# Reading a nanobody interface through its substitutions

The target is a DUF4242 domain-containing protein from the PVC group.

Target sequence: MKAMAKFMCTHTLPAGKFSADQLRQFAQAAQQDPAVKGYRSFANLAEGKAVCVMEAANKDAVAAWFQKMGMPFDSITKVELEGERGTIQTA

Starting nanobody, numbered sequentially along the chain: EVQLLESGGGEVQPGGSLRLSCAASGFTFSDYVMHWYRQAPGKQREWVSTILANGRPFYAESVKGRFTISRDNAKNTLYLQMSSLRAEDTAVYYCARFDWDRGGAIVWGQGTLVTVKP

All structures and binding outcomes here are computed, and none has been measured.

## L52Q

Does L52Q undermine what the starting design, our first incumbent, does well against the target?

Result: Yes, predicted binding is far worse. In the binder's CDR2, L52 rests against target helix residues K68 and M69. With glutamine there, no reliable complex emerges, which suggests that a polar amide is a poor replacement for leucine's nonpolar surface.

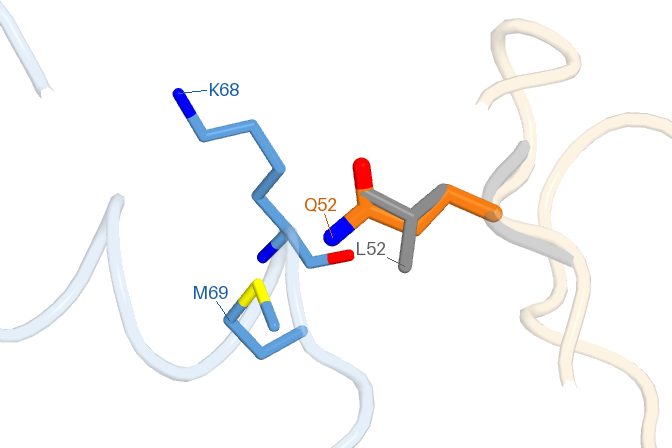
L52Q laid onto the earlier pose, with the old side chain gray, the new one orange and target K68 and M69 blue. Dashes in these pictures mark polar contacts in a single prediction; some don't hold up in repeat predictions, and the text doesn't count them.

## T50S and G103S

Would the variant with T50S and G103S be preferred over the incumbent?

Result: No, the incumbent is predicted to bind far better. T50 in CDR2 only grazes target Q22 and F26, as G103 in CDR3 does target T12, yet the variant cannot be placed with confidence. Such light contacts do not explain the loss, and either substitution could be responsible.

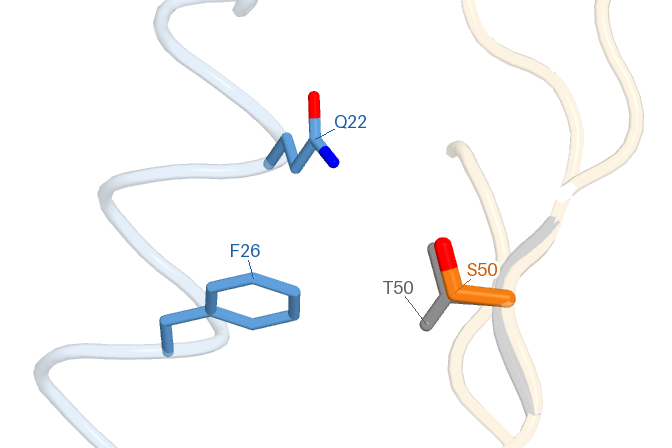
T50S laid onto the earlier pose, beside target Q22 and F26.

## N54D and Y59R

Consider N54D with Y59R, both in CDR2. Does the pair raise, lower or preserve binding?

Result: It raises predicted binding, and this variant becomes the incumbent. Position 54 has no steady target contact before or after. Position 59 keeps its hydrogen bond to target Q25, which uses the binder's backbone and so can survive a change of side chain. The contacts reveal neither why the pair helps nor which substitution matters.

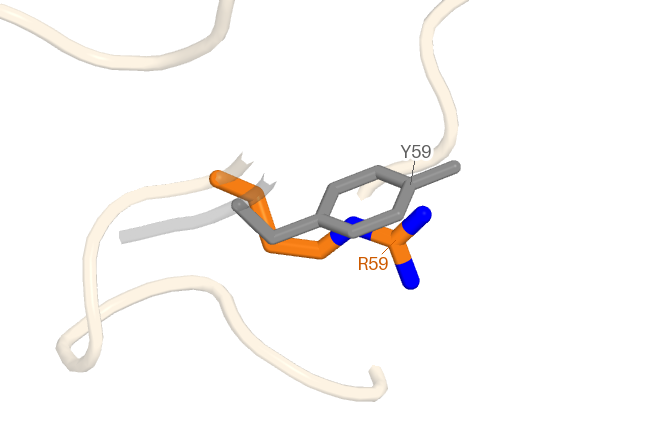
Y59R, with no target residue near enough to draw.

## D54E and A105R

Do D54E and A105R undermine the incumbent's hold on the target?

Result: No, they are predicted to build on it, and both carry forward. Neither old residue has a steady target contact. The longer E54 just reaches target K68, while R105 in CDR3 brushes target P14, and the binder's W100 loses its packing against target P72. Attraction between glutamate and lysine may help, but the gain cannot be assigned to either substitution alone.

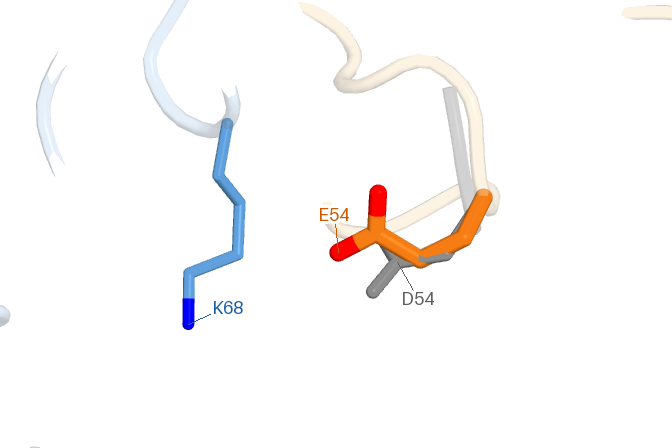
D54E beside target K68.

## F98D

Would the F98D variant be preferred for engaging the target?

Result: No, it is expected to bind far less well. F98 in CDR3 lies against target loop residues P14 and F18, and the aspartate variant has no dependable pose. Replacing an aromatic ring with a short, charged group probably removes packing and makes burial against these nonpolar residues costly.

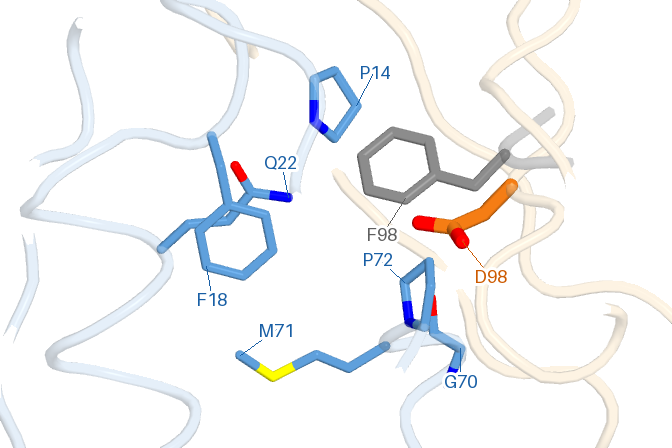
F98D laid onto the earlier pose, among target residues including P14, F18 and P72.

## G104L

Consider G104L in CDR3. Does it raise, lower or preserve binding?

Result: It lowers predicted binding. G104 skims target strand residues T12 and L13 and the adjoining P14. Leucine packs against all three and target P72, and the binder's W100 regains P72 as well. More contact is not automatically better: glycine may allow a loop shape or close approach that a side chain disturbs.

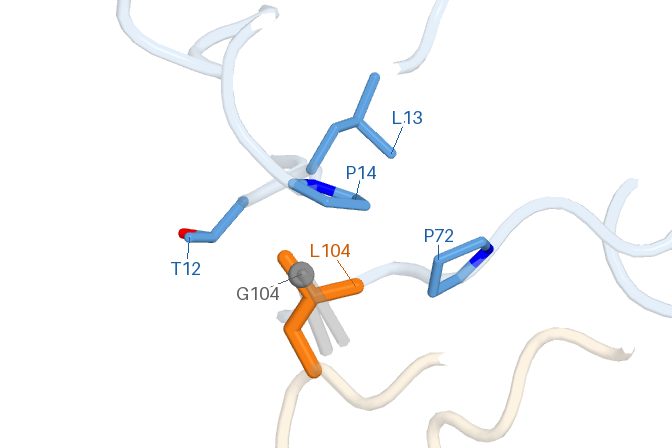
G104L with target T12, L13, P14 and P72.

## L52I and F58M

Do L52I and F58M undermine what the incumbent does well?

Result: Yes, severely, according to the prediction. L52 meets target K68 and M69, while F58, also in CDR2, spans target Q25, F26, A29 and M69. The variant yields no trustworthy pose. Both replacements remain hydrophobic, so shape probably matters on this helical surface, although their effects cannot be separated.

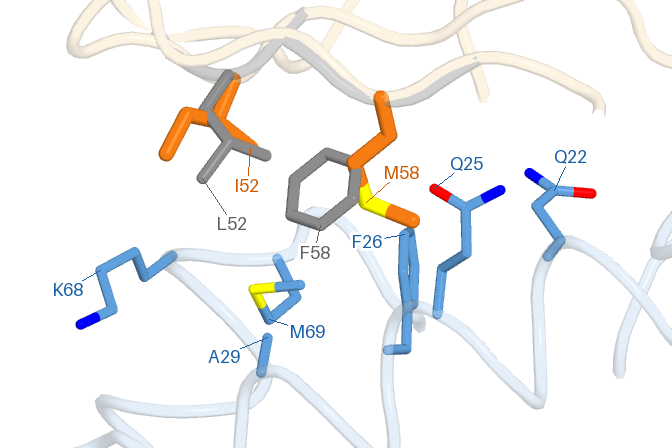
L52I and F58M laid onto the earlier pose, near target Q25, F26, A29, K68 and M69.

## F58Y

Would the F58Y variant be preferred over the incumbent?

Result: No, its computed binding is far worse. Tyrosine adds only a hydroxyl to the ring that sits against target Q25, F26, A29 and M69, yet the complex can no longer be modelled confidently. The site may lack either room or a hydrogen bond partner for that group.

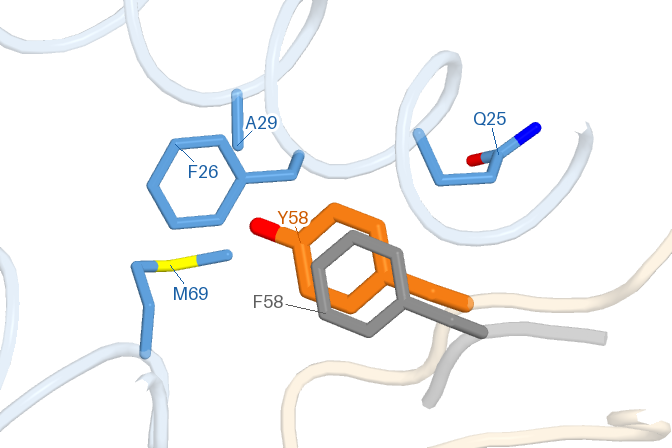
F58Y with target Q25, F26, A29 and M69.

## I106T

Does I106T raise, lower or preserve binding to the target?

Result: It sharply lowers predicted binding. I106 in CDR3 leans on target P14 and K17, whereas the threonine variant finds no convincing placement. Threonine keeps the branching but is smaller and more polar, probably a poor match for proline's ring and lysine's hydrocarbon stem.

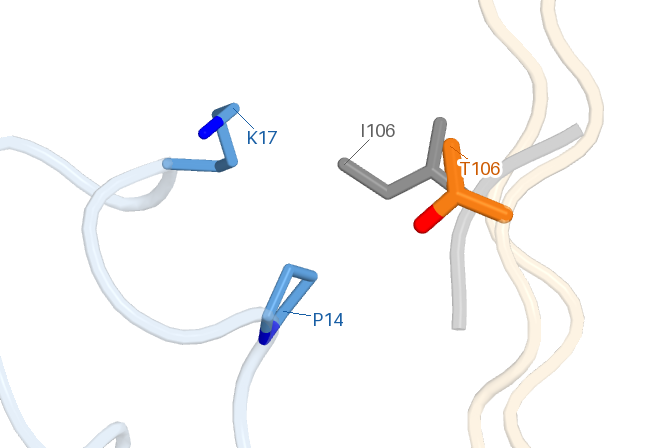
I106T laid onto the earlier pose, beside target P14 and K17.

## R56L and G104L

Does combining R56L with G104L undermine the incumbent's interface?

Result: Yes, modelled binding is far worse. Position 56 in CDR2 loses its faint contact with target A29. L104 replaces glycine's light touch with packing against target L13, P14 and P72, and the binder's W100 gains target M71 and P72. The loss is larger than with G104L alone, suggesting that R56L adds a cost in this combination.

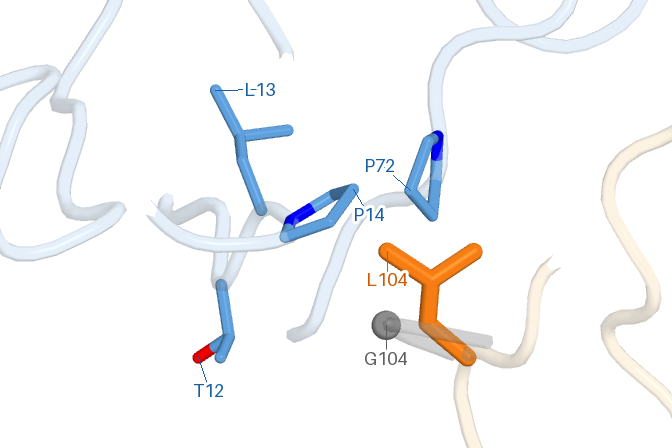
G104L near target T12, L13, P14 and P72, with the old binder laid onto the new pose.

## W100L

Would the W100L variant be preferred for engaging the target?

Result: Yes, it is predicted to bind better and becomes the incumbent. At this CDR3 position, tryptophan rests on target G70, while leucine reaches both G70 and P72. The smaller nonpolar side chain may fit this target loop more comfortably than a broad, rigid ring system does.

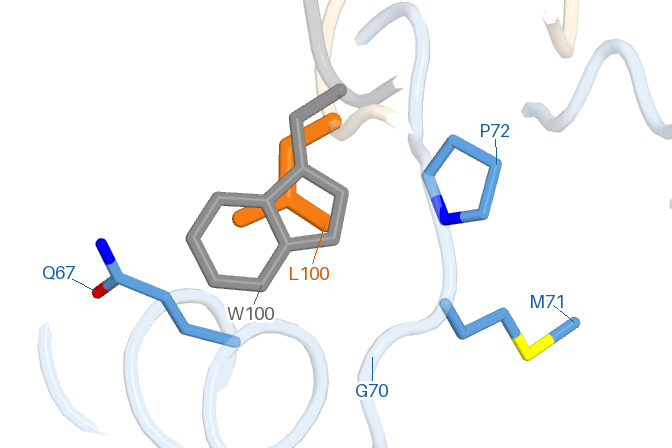
W100L with target Q67, G70, M71 and P72.

## R59Q

Consider R59Q. Does it raise, lower or preserve binding?

Result: It roughly preserves predicted binding, and the incumbent keeps R59. Glutamine makes the same backbone hydrogen bond to target Q25 that arginine and tyrosine do. A positive charge therefore seems unnecessary at this position.

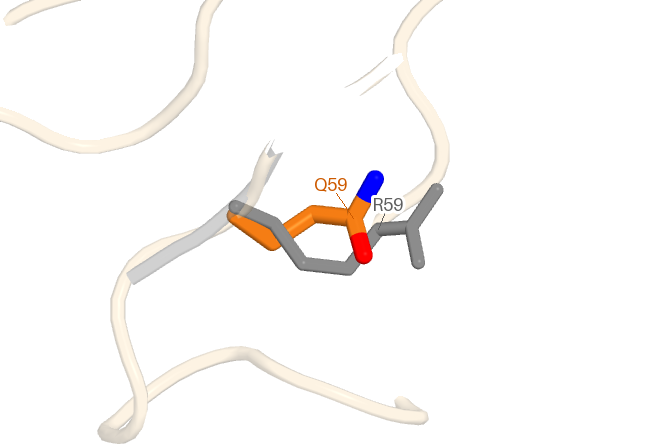
R59Q, with no target residue within drawing distance.

## G104W

Does G104W undermine what the incumbent does well?

Result: Yes, expected binding falls. Where glycine lightly meets target T12, L13 and P14, tryptophan lies across T12, P72, F73 and D74. As with leucine, the added packing may not repay the cost of fitting a side chain into this part of CDR3.

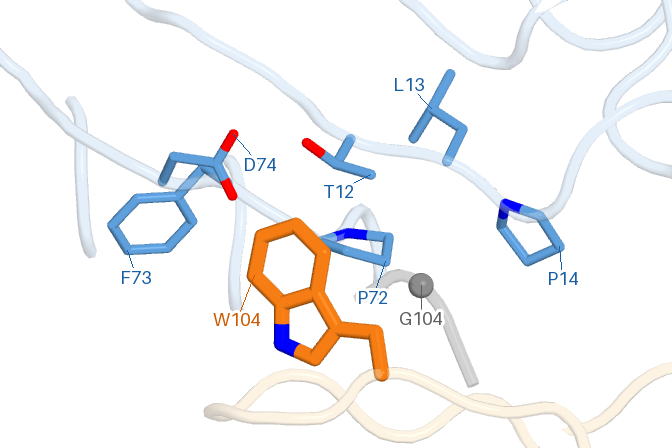
G104W with target T12, L13, P14, P72, F73 and D74.

## G104L alongside L100

Would G104L be preferred now that the incumbent carries L100?

Result: No, the incumbent is predicted to bind far better. Leucine again turns glancing contacts into packing against target T12, L13 and P14, and adds P72. Shrinking binder residue 100 does not rescue it, so crowding by W100 is unlikely to explain the earlier loss.

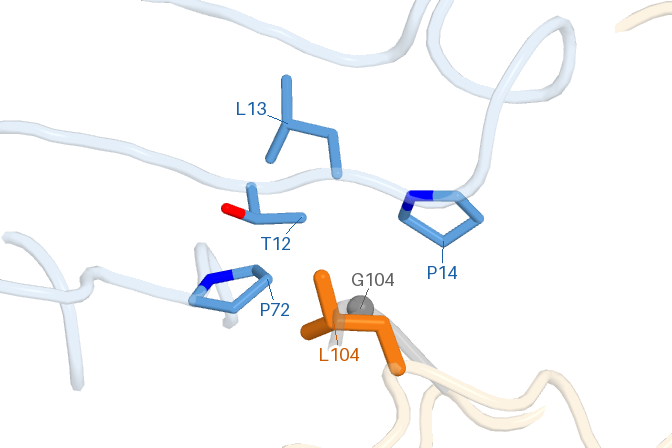
G104L beside target T12, L13, P14 and P72.

## I106V

Consider I106V. Does binding rise, fall or hold?

Result: Predicted binding holds about level, and I106 stays. Valine keeps the contact with target P14 but gives up K17. Because valine and threonine are similar in size, the contrast with I106T points to polarity as threonine's likely problem.

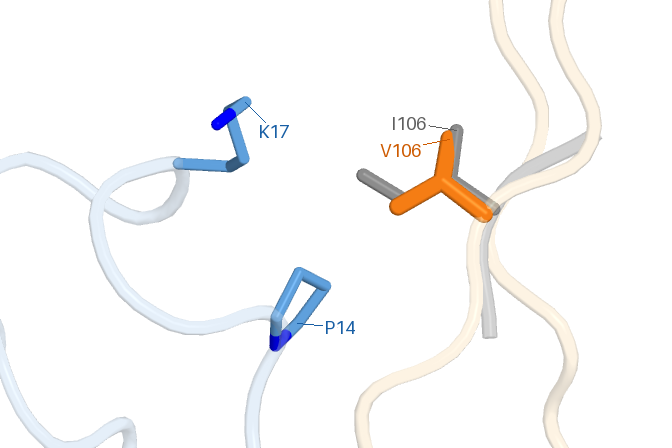
I106V with target P14 and K17.

## L100W and G104E

Do L100W and G104E undermine the incumbent's hold on the target?

Result: Yes, computed binding drops steeply. The restored W100 keeps target G70 and P72 and adds F66, Q67 and F73. E104 presses on target T12 alone, where glycine also brushes L13 and P14, and the binder's framework residue R45 loses target K17. The pair reverses a favorable substitution and removes G104, so both may contribute.

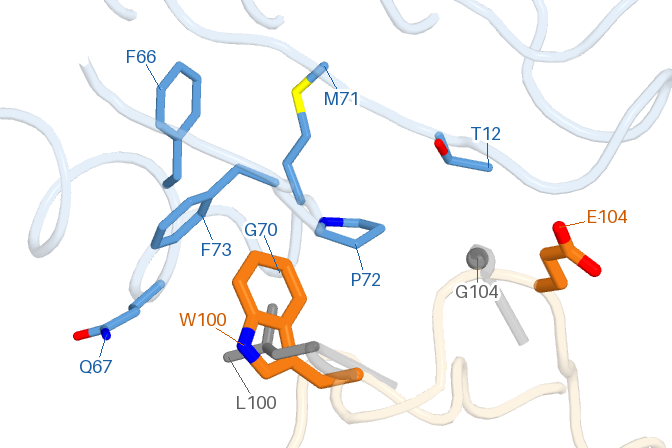
L100W and G104E among target residues including T12, F66, Q67, G70, P72 and F73.

## G103L and G104V

Would the variant with G103L and G104V be preferred over the incumbent?

Result: No, it is expected to bind far worse. Position 103 loses its slight contact with target T12, while V104 settles against target T12, L13, P14 and P72. In CDR1, the binder's V33 loses target M69. Replacing two adjacent glycines may restrict CDR3 and shift the binder, though neither substitution is isolated here.

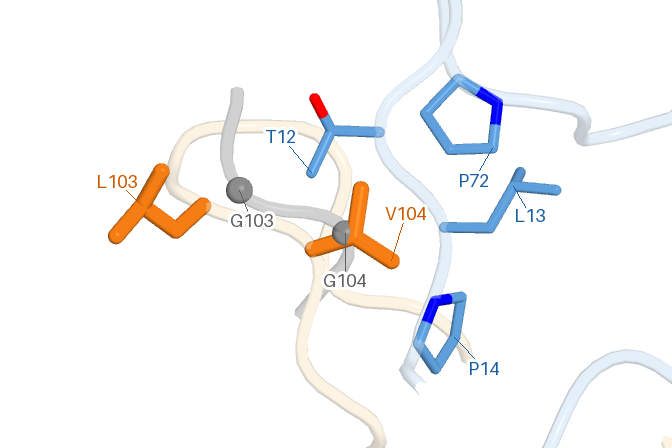
G103L and G104V with target T12, L13, P14 and P72.

## F98H

Consider F98H. Does it raise, lower or preserve binding?

Result: It greatly lowers predicted binding. The incumbent's F98 contacts target P14, F18 and P72, and histidine retains only F18. Its smaller, more polar ring seems unable to bridge the two prolines.

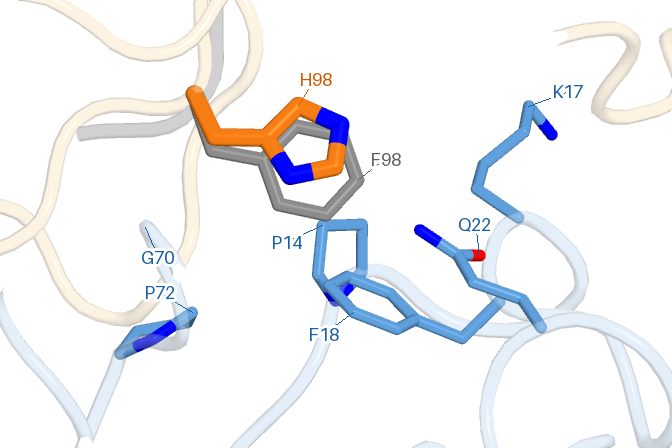
F98H among target residues including P14, F18 and P72.

## F98W

Does F98W undermine what the incumbent does well?

Result: No, it keeps pace in the prediction, and F98 stays. Tryptophan maintains packing against target P14, F18 and P72, although the binder's V33 and R45 lose target M69 and K17, respectively. Taken with aspartate and histidine, this suggests that the site favors a large, mostly nonpolar ring.

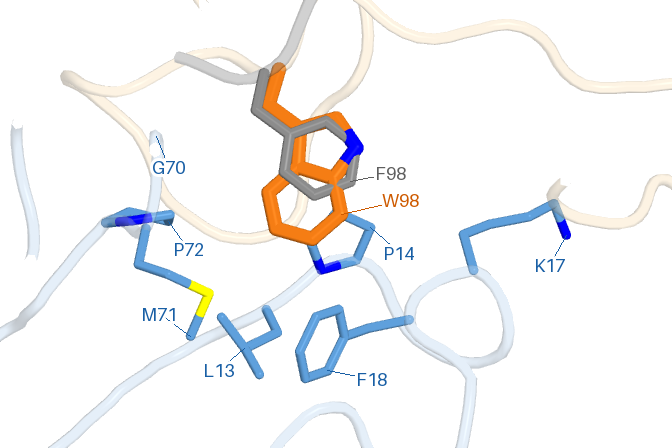
F98W among target residues including P14, K17, F18 and P72.

## The final design: N54E, Y59R, W100L and A105R

The best design overall is the incumbent established by W100L. It carries N54E (by way of D54), Y59R, W100L and A105R, and is predicted to bind far better than the start, with a confidently modelled interface.

Final sequence: EVQLLESGGGEVQPGGSLRLSCAASGFTFSDYVMHWYRQAPGKQREWVSTILAEGRPFRAESVKGRFTISRDNAKNTLYLQMSSLRAEDTAVYYCARFDLDRGGRIVWGQGTLVTVKP

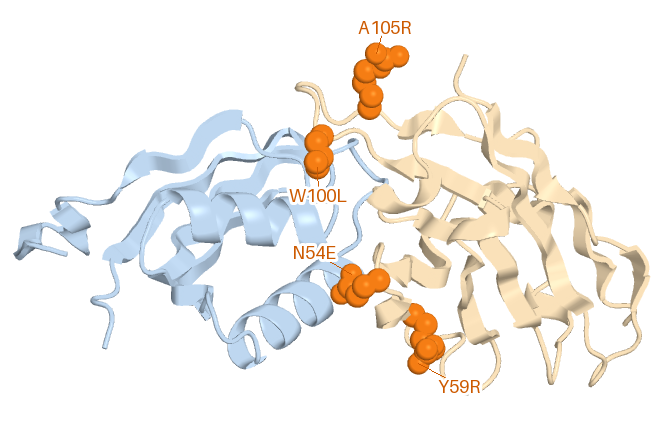
The final complex, with the target pale blue, the binder pale orange and side chains that differ from the start as orange spheres.

## What this target wants from a binder

The predictions favor closely fitted nonpolar side chains in two regions. Against the target's helices, they favor the binder's L52 on M69 and F58 across Q25, A29 and M69. Against the target's loops, they favor phenylalanine or tryptophan at 98 to span P14, F18 and P72, leucine over tryptophan at 100 beside G70 and P72, and isoleucine or valine at 106 on P14.

Around these, the binder's V33 meets target M69 and G70, and W47 meets target D21 and Q22. Framework residues Y37, R45 and W108 pack against target K17, with Y37 also hydrogen bonding to its backbone, and the backbone of E61 bonds to target D21. None of these binder positions is varied, so their preferences are unknown. Position 59 bonds to target Q25 through its backbone and accepts arginine or glutamine, while E54 and R105 are supported only as a pair.

The predictions disfavor added polarity at binder positions 52, 58, 98 and 106, even a single hydroxyl on F58. They also favor leaving G104 alone: every variant that replaces it fares worse, even when the new side chain touches more of the target.